# Designing an antibody Fv against a DnaB-like helicase N-terminal domain

Our target is a DnaB-like helicase N-terminal domain-containing protein from Enterobacteriaceae.

Target sequence: MRQDIEASVIGGLLIGGLTPTASDVLATLEPEAFSIPLYRKAFEVIRKQARNRNLIDALMVAEACGEEHFTSILMTSKNCPSAANLKGYAGMVADNYHRRLVLEISKRAARTVLTGMCYSVGSATRQGSSS

Starting Fv, with each chain numbered sequentially: VH: DVQLQESGPSLVKPSQTLSLTCSVTGDSITSDHWSWIRKFPGNRLEYMGFVTLGGRVKYNPSLKSRISITRDTSKNQYYLDLNSVTTEDTATYYCANFLQEYWGQGTLVTVSA VL: DIVLTQSPATLSVTPGNSVSLSCRASQSIRTYLHWYQQKSHESPRLLIKYATTLESGIPSRFSGSGSGTDFTLSINSVETEDFGMYFCQQLFSSRLTFGGGTKLEIK

Folding the sequences together gives this model.
């Protein structure tokens, strides 16, 4: 299967509409969880429509995403394998997002420790005692 | 292999409704978006509108008060109704999927008194 | 609406020579352009998807290029079965539009 997991979340929302499962996905998943800008934009639009119009409509979403995205969004709904697996795909997108966040936090922590180690090594050389 | 075939009358009188059927084989009409396109005498092509895989429609604004696209998923068919036709609606009518990878054979509809 | 202007309107060529057909959009459509061939009494046939991608089953003498507003369909060593009408179509906007066509005819 060559379909993007993120595309499957967007496609599942577009073909399934505003179900209780869709509402849960929209409430728990943030747009930043989507690494692909097209799908991040689509998720933002879908969430706005659900909030403001109490519906999810693929054609209205495609129009709202802008002309340059219209065909791509409309074809995302065609290529979706099933709305039935929306919760599963949303969980995978969330897991991938959390892995990216953990990696970024770990990189920042590692840089901070290395910078602090360089500073502490200089300080320890001047200090000869333990406290 | 997807195949599309248009059917309907070849002659329609002015002010009547032009009604065409597209029969699709080799794929379900719920698996794609489906279009109607027409070619006027003089080789001008006009995109008339489409129906999404979920049954929603989008029409060319120039036709919006006169056009209706519907479908019957149990027959794997979709339909064109064009109301209040004039001689200017004389054209060859084609059904096609949304990206127009597959086209029907086309059916000439003449609007004449 | 996005207007597609095809030029020339008619192109006469001797078989074996190469030709280029132009399609110009009234605004940028990035690469969202298809090319079609239509022979007399036949349905249109998709040749090129998204400006440059050759459709399966189309001879390699056909190629597409361009992005933004200026697009070209090239036919290397035109064959007798290539004569007919050629149309471009944009799929950038929700109101899909076609160009006016170029007739390729024998010189």
């Amino acid at each position: 299967m060559r379909q993007d997991i993120e595309a499957s979340v967007i496609g599942g929302l577009l073909i399934g509409g505003l179900t209780p499962t869709a509402s849960d996905v929209l409430a728990t998943l943030e747009p930043e969880a989507f690494s692909i800008p097209l799908y991040r934009k689509a998720f933002e639009v879908i969430r706005k429509q659900a909030r403001n119009r109490n519906l999810i409509d693929a054609l209205m979403v495609a129009e709202a995403c802008g002309e340059e995205h219209f065909t791509s969004i409309l074809m995302t709904s065609k290529n979706c394998p099933s709305a039935a697996n929306l919760k599963g795909y949303a969980g995978m997108v969330a897991d991938n997002y959390h892995r990216r966040l953990v990696l970024e936090i770990s990189k920042r922590a590692a840089r901070t420790v290395l910078t602090g180690m360089c500073y502490s090594v200089g300080s320890a050389t001047r200090q000869g005692s333990s406290s | 292999d997807v195949q599309l075939q248009e059917s309907g009358p070849s002659l329609v009188k002015p002010s009547q409704t032009l009604s065409l059927t597209c029969s699709v084989t080799g794929d379900s009409i719920t698996s794609d978006h489906w279009s109607w396109i027409r070619k006027f005498p003089g080789n001008r092509l006009e995109y008339m509108g489409f129906v999404t895989l979920g049954g929603r429609v989008k029409y060319n604004p120039s036709l919006k008060s006169r056009i209706s696209i519907t479908r019957d998923t149990s027959k794997n068919q979709y339909y064109l109704d064009l109301n209040s036709v004039t001689t200017e609606d004389t054209a060859t009518y084609y059904c096609a999927n949304f990206l127009q990878e597959y086209w029907g054979q086309g059916t000439l509809v003449t609007v004449s008194a | 609406d996005i207007v597609l202007t095809q030029s020339p309107a008619t192109l006469s060529v001797t078989p074996g020579n190469s030709v280029s057909l132009s399609c110009r959009a009234s605004q940028s459509i990035r690469t969202y352009l298809h090319w079609y061939q239509q022979k007399s009494h036949e349905s249109p046939r998709l040749l090129i998807k998204y400006a440059t991608t050759l459709e399966s089953g189309i001879p390699s003498r056909f190629s597409g290029s361009g992005s933004g507003t200026d697009f070209t369909l090239s036919i290397n060593s035109v064959e007798t079965e290539d004569f007919g009408m050629y149309f471009c179509q944009q799929l950038f906007s929700s109101r899909l539009t076609f160009g006016g066509g170029t007739k390729l005819e024998i010189k």

Every structure and effect we discuss comes from computer prediction rather than measurement.

## Polar side chains in CDR-H2 and CDR-L1

In the first trial we model heavy-chain R56V, and it appears to impair binding. Arg56, in CDR-H2, lies against the target's loop residue Asp57 and forms a salt bridge with it. With valine, the model cannot place the antibody reliably. A plausible reading is that Asp57 needs a polar partner, which valine cannot be. Our template, the best design so far, remains the starting Fv.

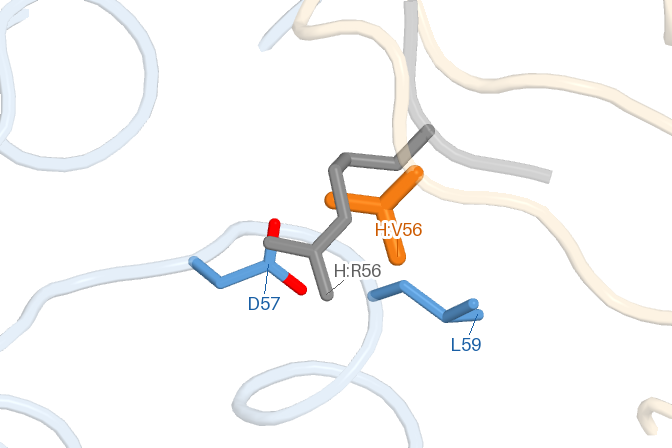
Heavy-chain R56V near Asp57 and Leu59, with the old side chain in gray, the new one in orange and the target's residues in blue. Dashes in these pictures mark polar contacts in a single prediction; a bond that most other predictions lack is treated as absent in the text.

Once light-chain Y32F is introduced, the antibody is predicted to become a tighter binder. Tyr32, in CDR-L1, rests on the target's Thr71 and hydrogen-bonds to Ser72. Phenylalanine lacks the hydroxyl and only grazes the target's Glu68 and Ser72. So we give up contact and still come out ahead, which the contacts themselves do not explain. Phe32 joins the template.

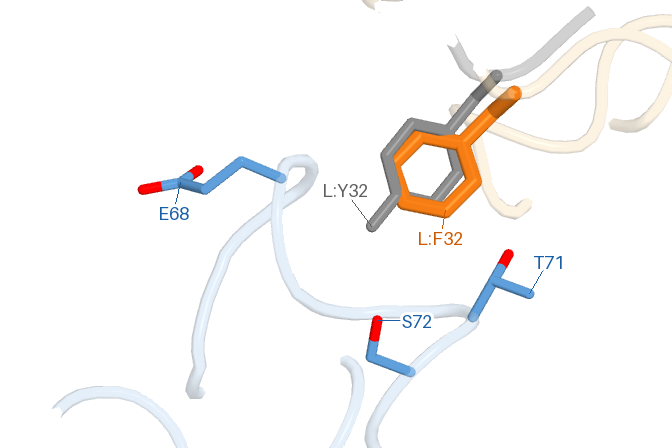
Light-chain Y32F beside the target's Glu68, Thr71 and Ser72.

Computationally, the antibody carrying light-chain R30L binds comparably to the template. Arg30, also in CDR-L1, hydrogen-bonds to the backbone of the target's Glu68, whereas leucine meets the target's Ile36 in a shifted pose. The heavy chain gains salt bridges from Arg56 to Glu63 and from Lys58 to Glu67, but loses its Phe50 contact with Leu59 and its His33 hydrogen bond to Leu74. Those exchanges may roughly cancel, and we keep arginine.

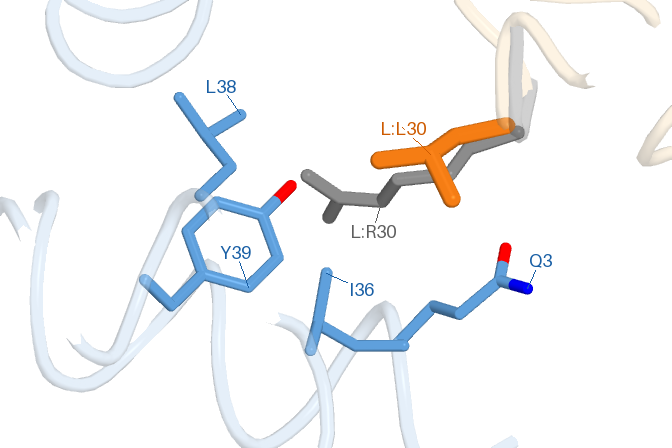
Light-chain R30L near the target's Gln3, Ile36, Leu38 and Tyr39, with the old binder superimposed on the new pose.

## Heavy-chain loops along the target's helices

Heavy-chain L99M leaves the predicted hold on the target tighter than the template's. Leu99, in CDR-H3, contacts the target's Met75. Methionine keeps that contact and also reaches Thr71, a turn away on the same helix. Its longer, unbranched side chain probably follows the helical surface more easily while staying nonpolar. We carry Met99 forward.

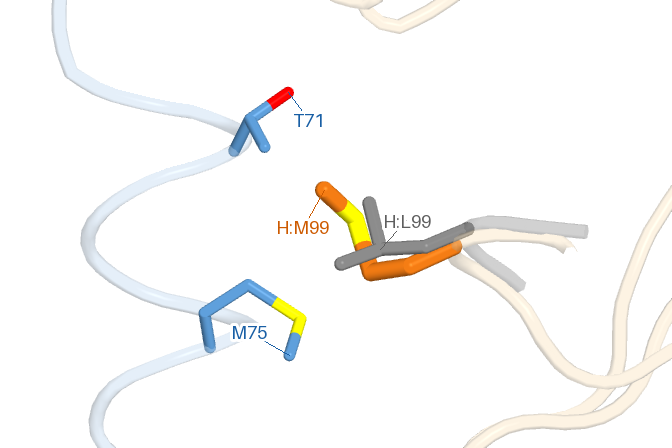
Heavy-chain L99M with the target's Thr71 and Met75.

When you put heavy-chain L53N and F98L in together, predicted affinity falls sharply. Leu53, in CDR-H2, sits against the target's Ile15, Ser77 and Lys78, while Phe98, in CDR-H3, covers Leu74 and Met75. The variant yields no dependable complex. One mutation makes a greasy side chain polar and the other removes an aromatic ring, so either could be responsible. We take neither.

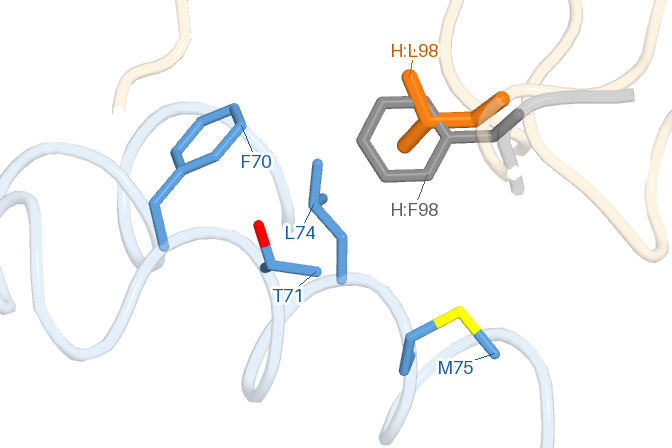
Heavy-chain F98L among the target's Phe70, Thr71, Leu74 and Met75.

For the heavy-chain K58R variant, we'd expect weaker binding than the template's. Notice that Lys58, in CDR-H2, has both a polar and a nonpolar role: it pairs with the target's Glu63 and leans on Leu59. Arginine preserves the salt bridge but loses the Leu59 contact. Positive charge alone seems insufficient here, so lysine stays.

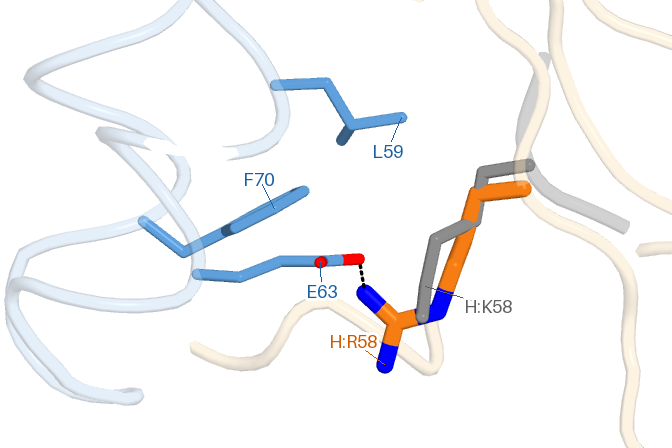
Heavy-chain K58R next to the target's Leu59, Glu63 and Phe70.

Next we model heavy-chain L53Y with K58F, and the pair appears to impair binding severely. No trustworthy pose emerges. Tyrosine may crowd the site that Leu53 occupies by the target's Ile15, Ser77 and Lys78, and phenylalanine cannot replace the salt bridge from Lys58 to Glu63. We cannot separate those possibilities, and the template stands.

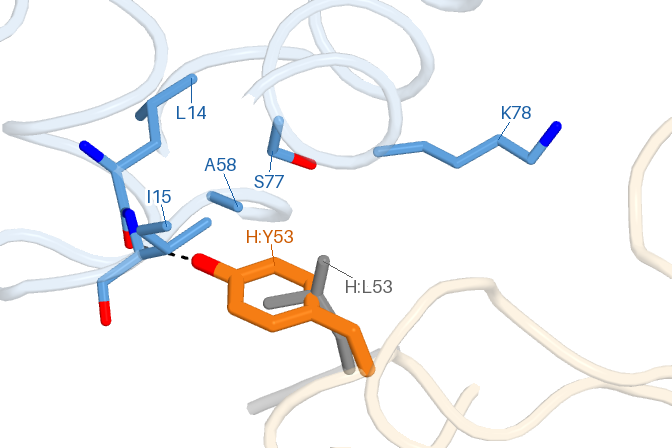
Heavy-chain L53Y near the target's Leu14, Ile15, Ala58, Ser77 and Lys78.

With heavy-chain S31W in place, the antibody becomes a weaker binder in the prediction. Ser31, in CDR-H1, only brushes the target's Lys78, and tryptophan does no more despite its size. Elsewhere, heavy-chain Glu101 gains a salt bridge to Lys78, while heavy-chain Leu53 loses touch with Ile15. The ring may disturb its neighbors without finding a useful surface of its own. We keep serine.

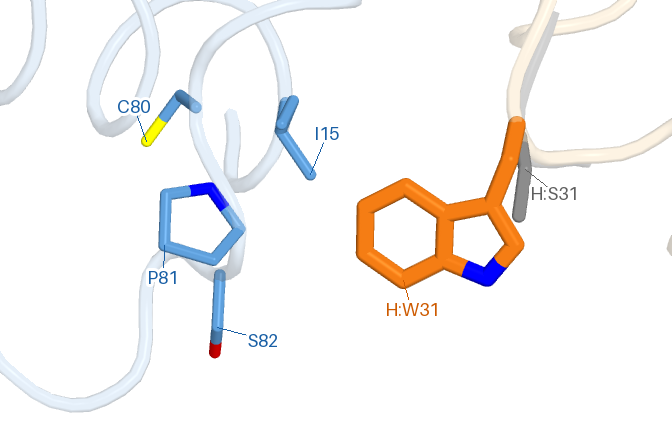
Heavy-chain S31W with the target's Ile15, Cys80, Pro81 and Ser82.

## Around the target's Thr71, Leu74 and Leu59

The antibody carrying light-chain L91Y compares unfavorably with the template in computed binding. Leu91, in CDR-L3, hydrogen-bonds to the target's Thr71 through its backbone. Tyrosine retains that bond and adds packing against Thr71, and the salt bridge from heavy-chain Glu101 to Lys78 appears again. These gains do not account for the decline, though the bulky ring may fit with some strain. We leave it out.

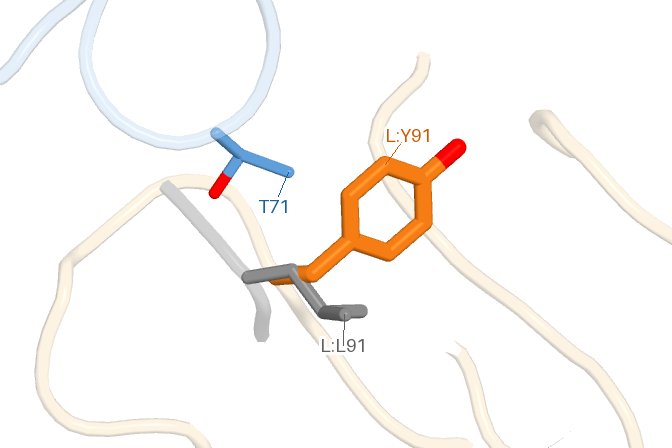
Light-chain L91Y beside the target's Thr71.

Heavy-chain F98L, now on its own, leaves the modeled hold on the target much looser. Where Phe98 spans the target's Leu74 and Met75, leucine gives no reliable bound arrangement. Leucine is hydrophobic too, so the ring's broad, flat shape is probably what counts. This mutation could by itself account for the earlier result with L53N, whose own effect remains unknown. Phe98 stays.

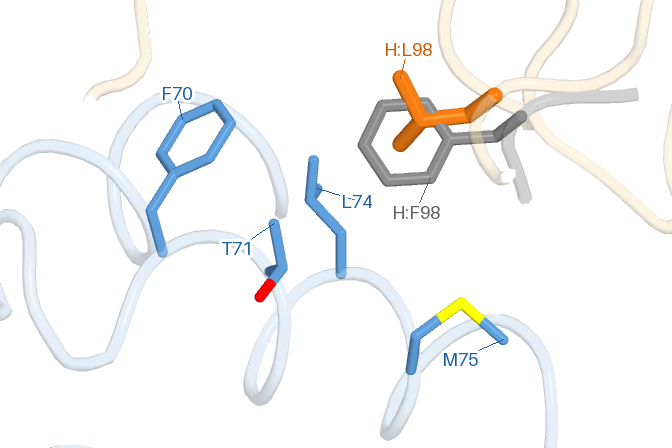
Heavy-chain F98L facing the target's Phe70, Thr71, Leu74 and Met75.

Put heavy-chain F50Y into the antibody, and predicted affinity drops steeply. Phe50, in CDR-H2, nestles against the target's Leu59, Phe70 and Leu74, an entirely nonpolar patch. Tyrosine adds just a hydroxyl, yet the model no longer settles on a complex. The likely problem is a polar group pushed among side chains that offer it no hydrogen bond. We retain phenylalanine.

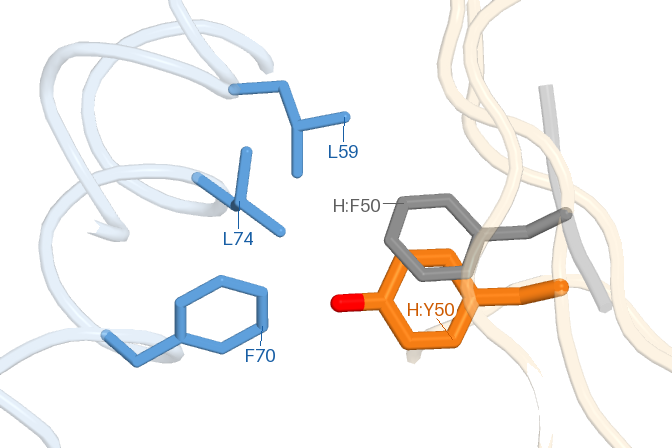
Heavy-chain F50Y against the target's Leu59, Phe70 and Leu74.

For heavy-chain R56S, we'd expect binding on par with the template's. In the current template, Arg56 contacts the target's Asp57 and Leu59 and makes its salt bridge to Asp57. Serine hydrogen-bonds to Asp57 instead and still touches Leu59. Set that beside valine, and it suggests that this position needs a hydrogen-bond donor more than a charge or a long reach. With no gain, we keep arginine.

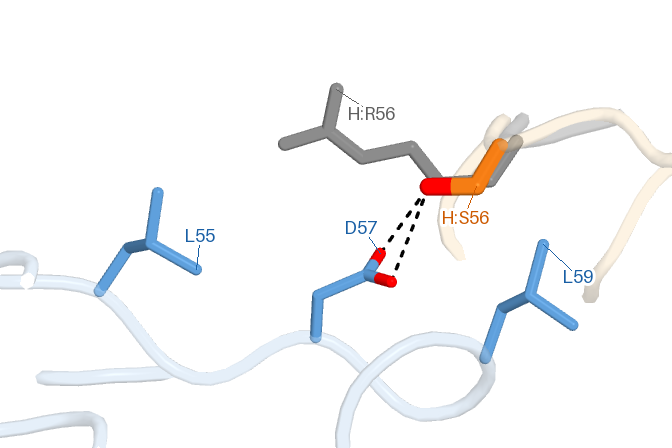
Heavy-chain R56S near the target's Leu55, Asp57 and Leu59.

Here we model heavy-chain F50N with M99F, and together they appear to weaken binding. Asn50 makes no consistent contact where Phe50 met the target's Leu59, Phe70 and Leu74. Phe99 keeps methionine's contacts with Thr71 and Met75 and extends to Leu74 and Lys78. Meanwhile, heavy-chain Phe98 trades Met75 for Phe70, and heavy-chain Glu101 pairs with Lys78. The extra CDR-H3 packing may fall short of replacing the ring at position 50, but the effects are entangled. Neither mutation is kept.

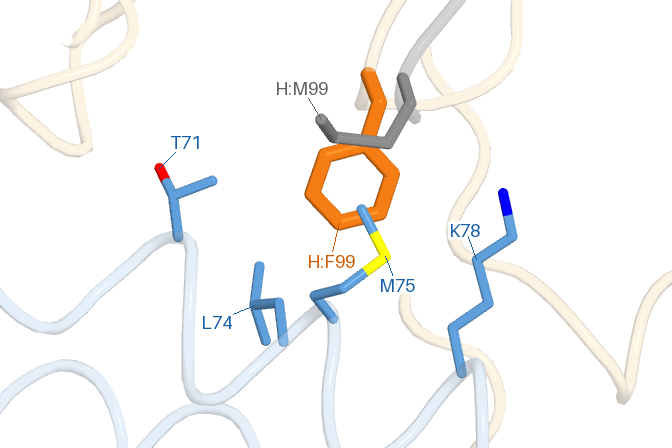
Heavy-chain M99F with the target's Thr71, Leu74, Met75 and Lys78.

Once heavy-chain T52D and F98P are introduced, the antibody is predicted to be a far weaker binder. Thr52, in CDR-H2, touches the target's Leu59, and Phe98 covers Leu74 and Met75. The variant cannot be positioned with confidence. Aspartate brings negative charge near the target's Asp57, while proline removes the ring and constrains the CDR-H3 backbone. Given F98L, losing the ring could be enough, so we cannot judge T52D separately. The template is unchanged.

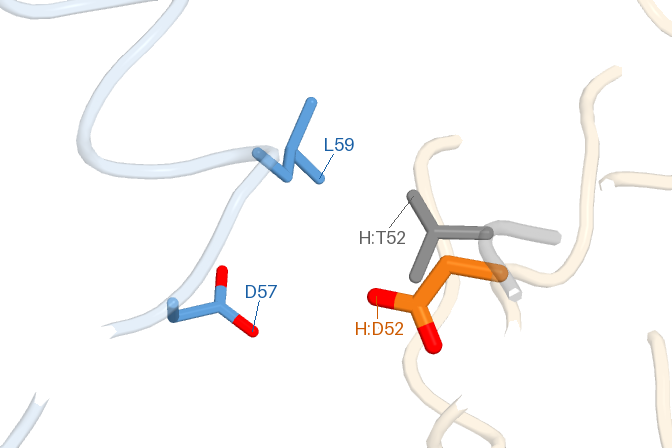
Heavy-chain T52D near the target's Asp57 and Leu59, with the variant superimposed on the earlier design's pose.

## CDR-L3 and the heavy-chain loops across from it

Computationally, the antibody carrying light-chain L91S and L96W binds far more favorably than the template. Both sit in CDR-L3. Ser91 preserves the backbone hydrogen bond to the target's Thr71. Leu96 had no lasting target contact, but Trp96 both presses against Thr71 and hydrogen-bonds to it, a suitable pairing for a threonine's methyl and hydroxyl.

Nearby, light-chain Ser94 gains hydrogen bonding to Glu67 as light-chain Phe92 lets go of that residue, and heavy-chain Lys58 reaches Phe70. Perhaps the small serine makes room for the tryptophan, although neither is tested alone. Both enter the template.

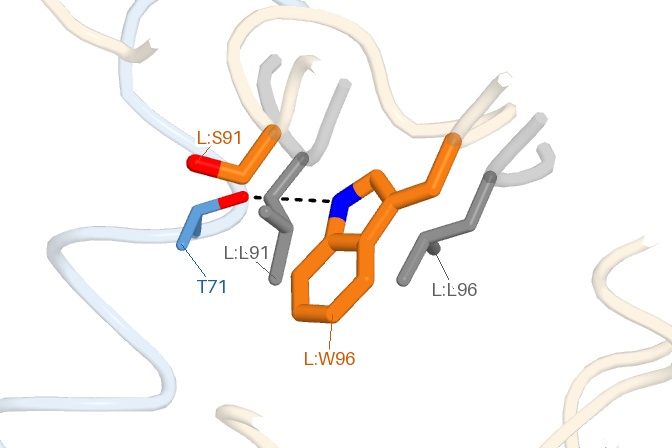
Light-chain L91S and L96W around the target's Thr71.

Heavy-chain F50N by itself leaves the predicted hold much looser than this new template's. Without the ring against the target's Leu59, Phe70 and Leu74, no convincing pose remains. Asparagine is small and polar, and tyrosine also fared badly, so the patch seems to need a substantial, wholly nonpolar partner. The decline was milder alongside M99F, but the template differed, so we cannot claim a rescue. Phe50 stays.

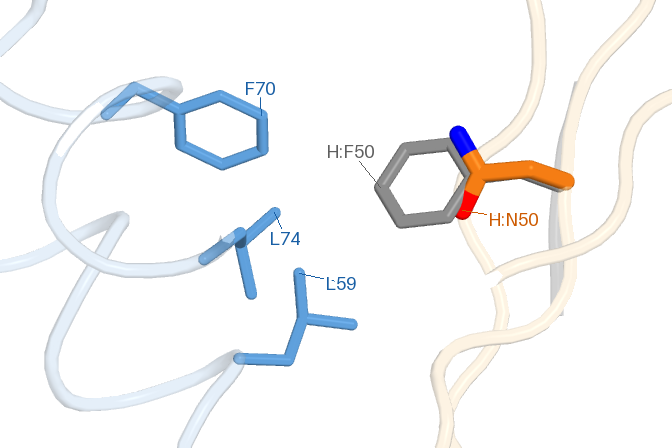
Heavy-chain F50N near the target's Leu59, Phe70 and Leu74, with the variant superimposed on the earlier design's pose.

When you put in heavy-chain H33W and E101Y, predicted affinity falls a long way. His33, in CDR-H1, rests on the target's Leu74 and hydrogen-bonds to its backbone and to Ser77. Tryptophan touches both residues but loses the hydrogen bonding. In CDR-H3, Glu101 pairs with the target's Lys78 in this template, whereas tyrosine merely skims Met75.

The light chain gains some contact at Glu68 and Thr71 but loses a hydrogen bond from Ser94 to Glu67, and heavy-chain Phe50 and Leu53 lose Phe70 and Ile15, respectively. Trading well-placed polar groups for bulk probably underlies the decline, though we cannot divide the blame. We keep neither mutation.

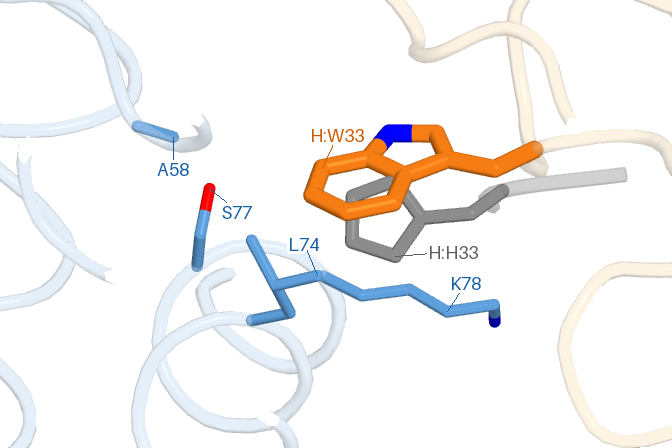
Heavy-chain H33W among the target's Ala58, Leu74, Ser77 and Lys78.

## The whole interface

The best design overall combines heavy-chain L99M with light-chain Y32F, L91S and L96W. Its interface is modeled with confidence, and it is predicted to bind far better than the starting Fv.

Final sequence: VH: DVQLQESGPSLVKPSQTLSLTCSVTGDSITSDHWSWIRKFPGNRLEYMGFVTLGGRVKYNPSLKSRISITRDTSKNQYYLDLNSVTTEDTATYYCANFMQEYWGQGTLVTVSA VL: DIVLTQSPATLSVTPGNSVSLSCRASQSIRTFLHWYQQKSHESPRLLIKYATTLESGIPSRFSGSGSGTDFTLSINSVETEDFGMYFCQQSFSSRWTFGGGTKLEIK

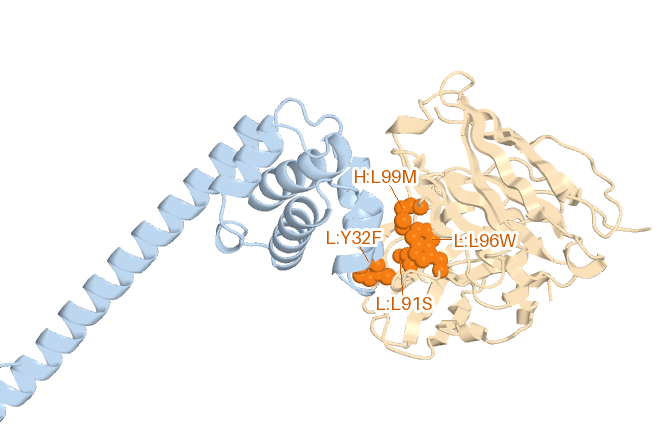
The final complex, with the target in pale blue, the binder in pale orange and the side chains that differ from the start as orange spheres.

So what does this target want? The predictions favor a nonpolar core against its helices, with heavy-chain Phe50 on Leu59, Phe70 and Leu74, and heavy-chain Phe98 on Leu74 and Met75. Beside them, they favor flexible heavy-chain Met99 at Met75, and the best design keeps heavy-chain Leu53 at Ile15 and Lys78.

At the target's Thr71, they favor small light-chain Ser91 together with Trp96, which supplies both packing and hydrogen bonding. Light-chain Ser94 engages Glu67, and phenylalanine is preferred over tyrosine at light-chain position 32, for reasons the contacts leave open.

Around that core, the predictions favor matched polar partners on the heavy chain: a donor such as arginine or serine at position 56 for Asp57, and Lys58 for Glu63 and Leu59. The best design also retains His33 for Leu74 and Ser77, and Asp32 and Glu101 for Lys78, though none of these is tested singly.

Finally, they argue against polar groups at heavy-chain position 50, losing the ring at 98, valine at 56 and arginine at 58. They also discourage large rings at heavy-chain position 31 and light-chain position 91, where added bulk brings weaker predicted binding.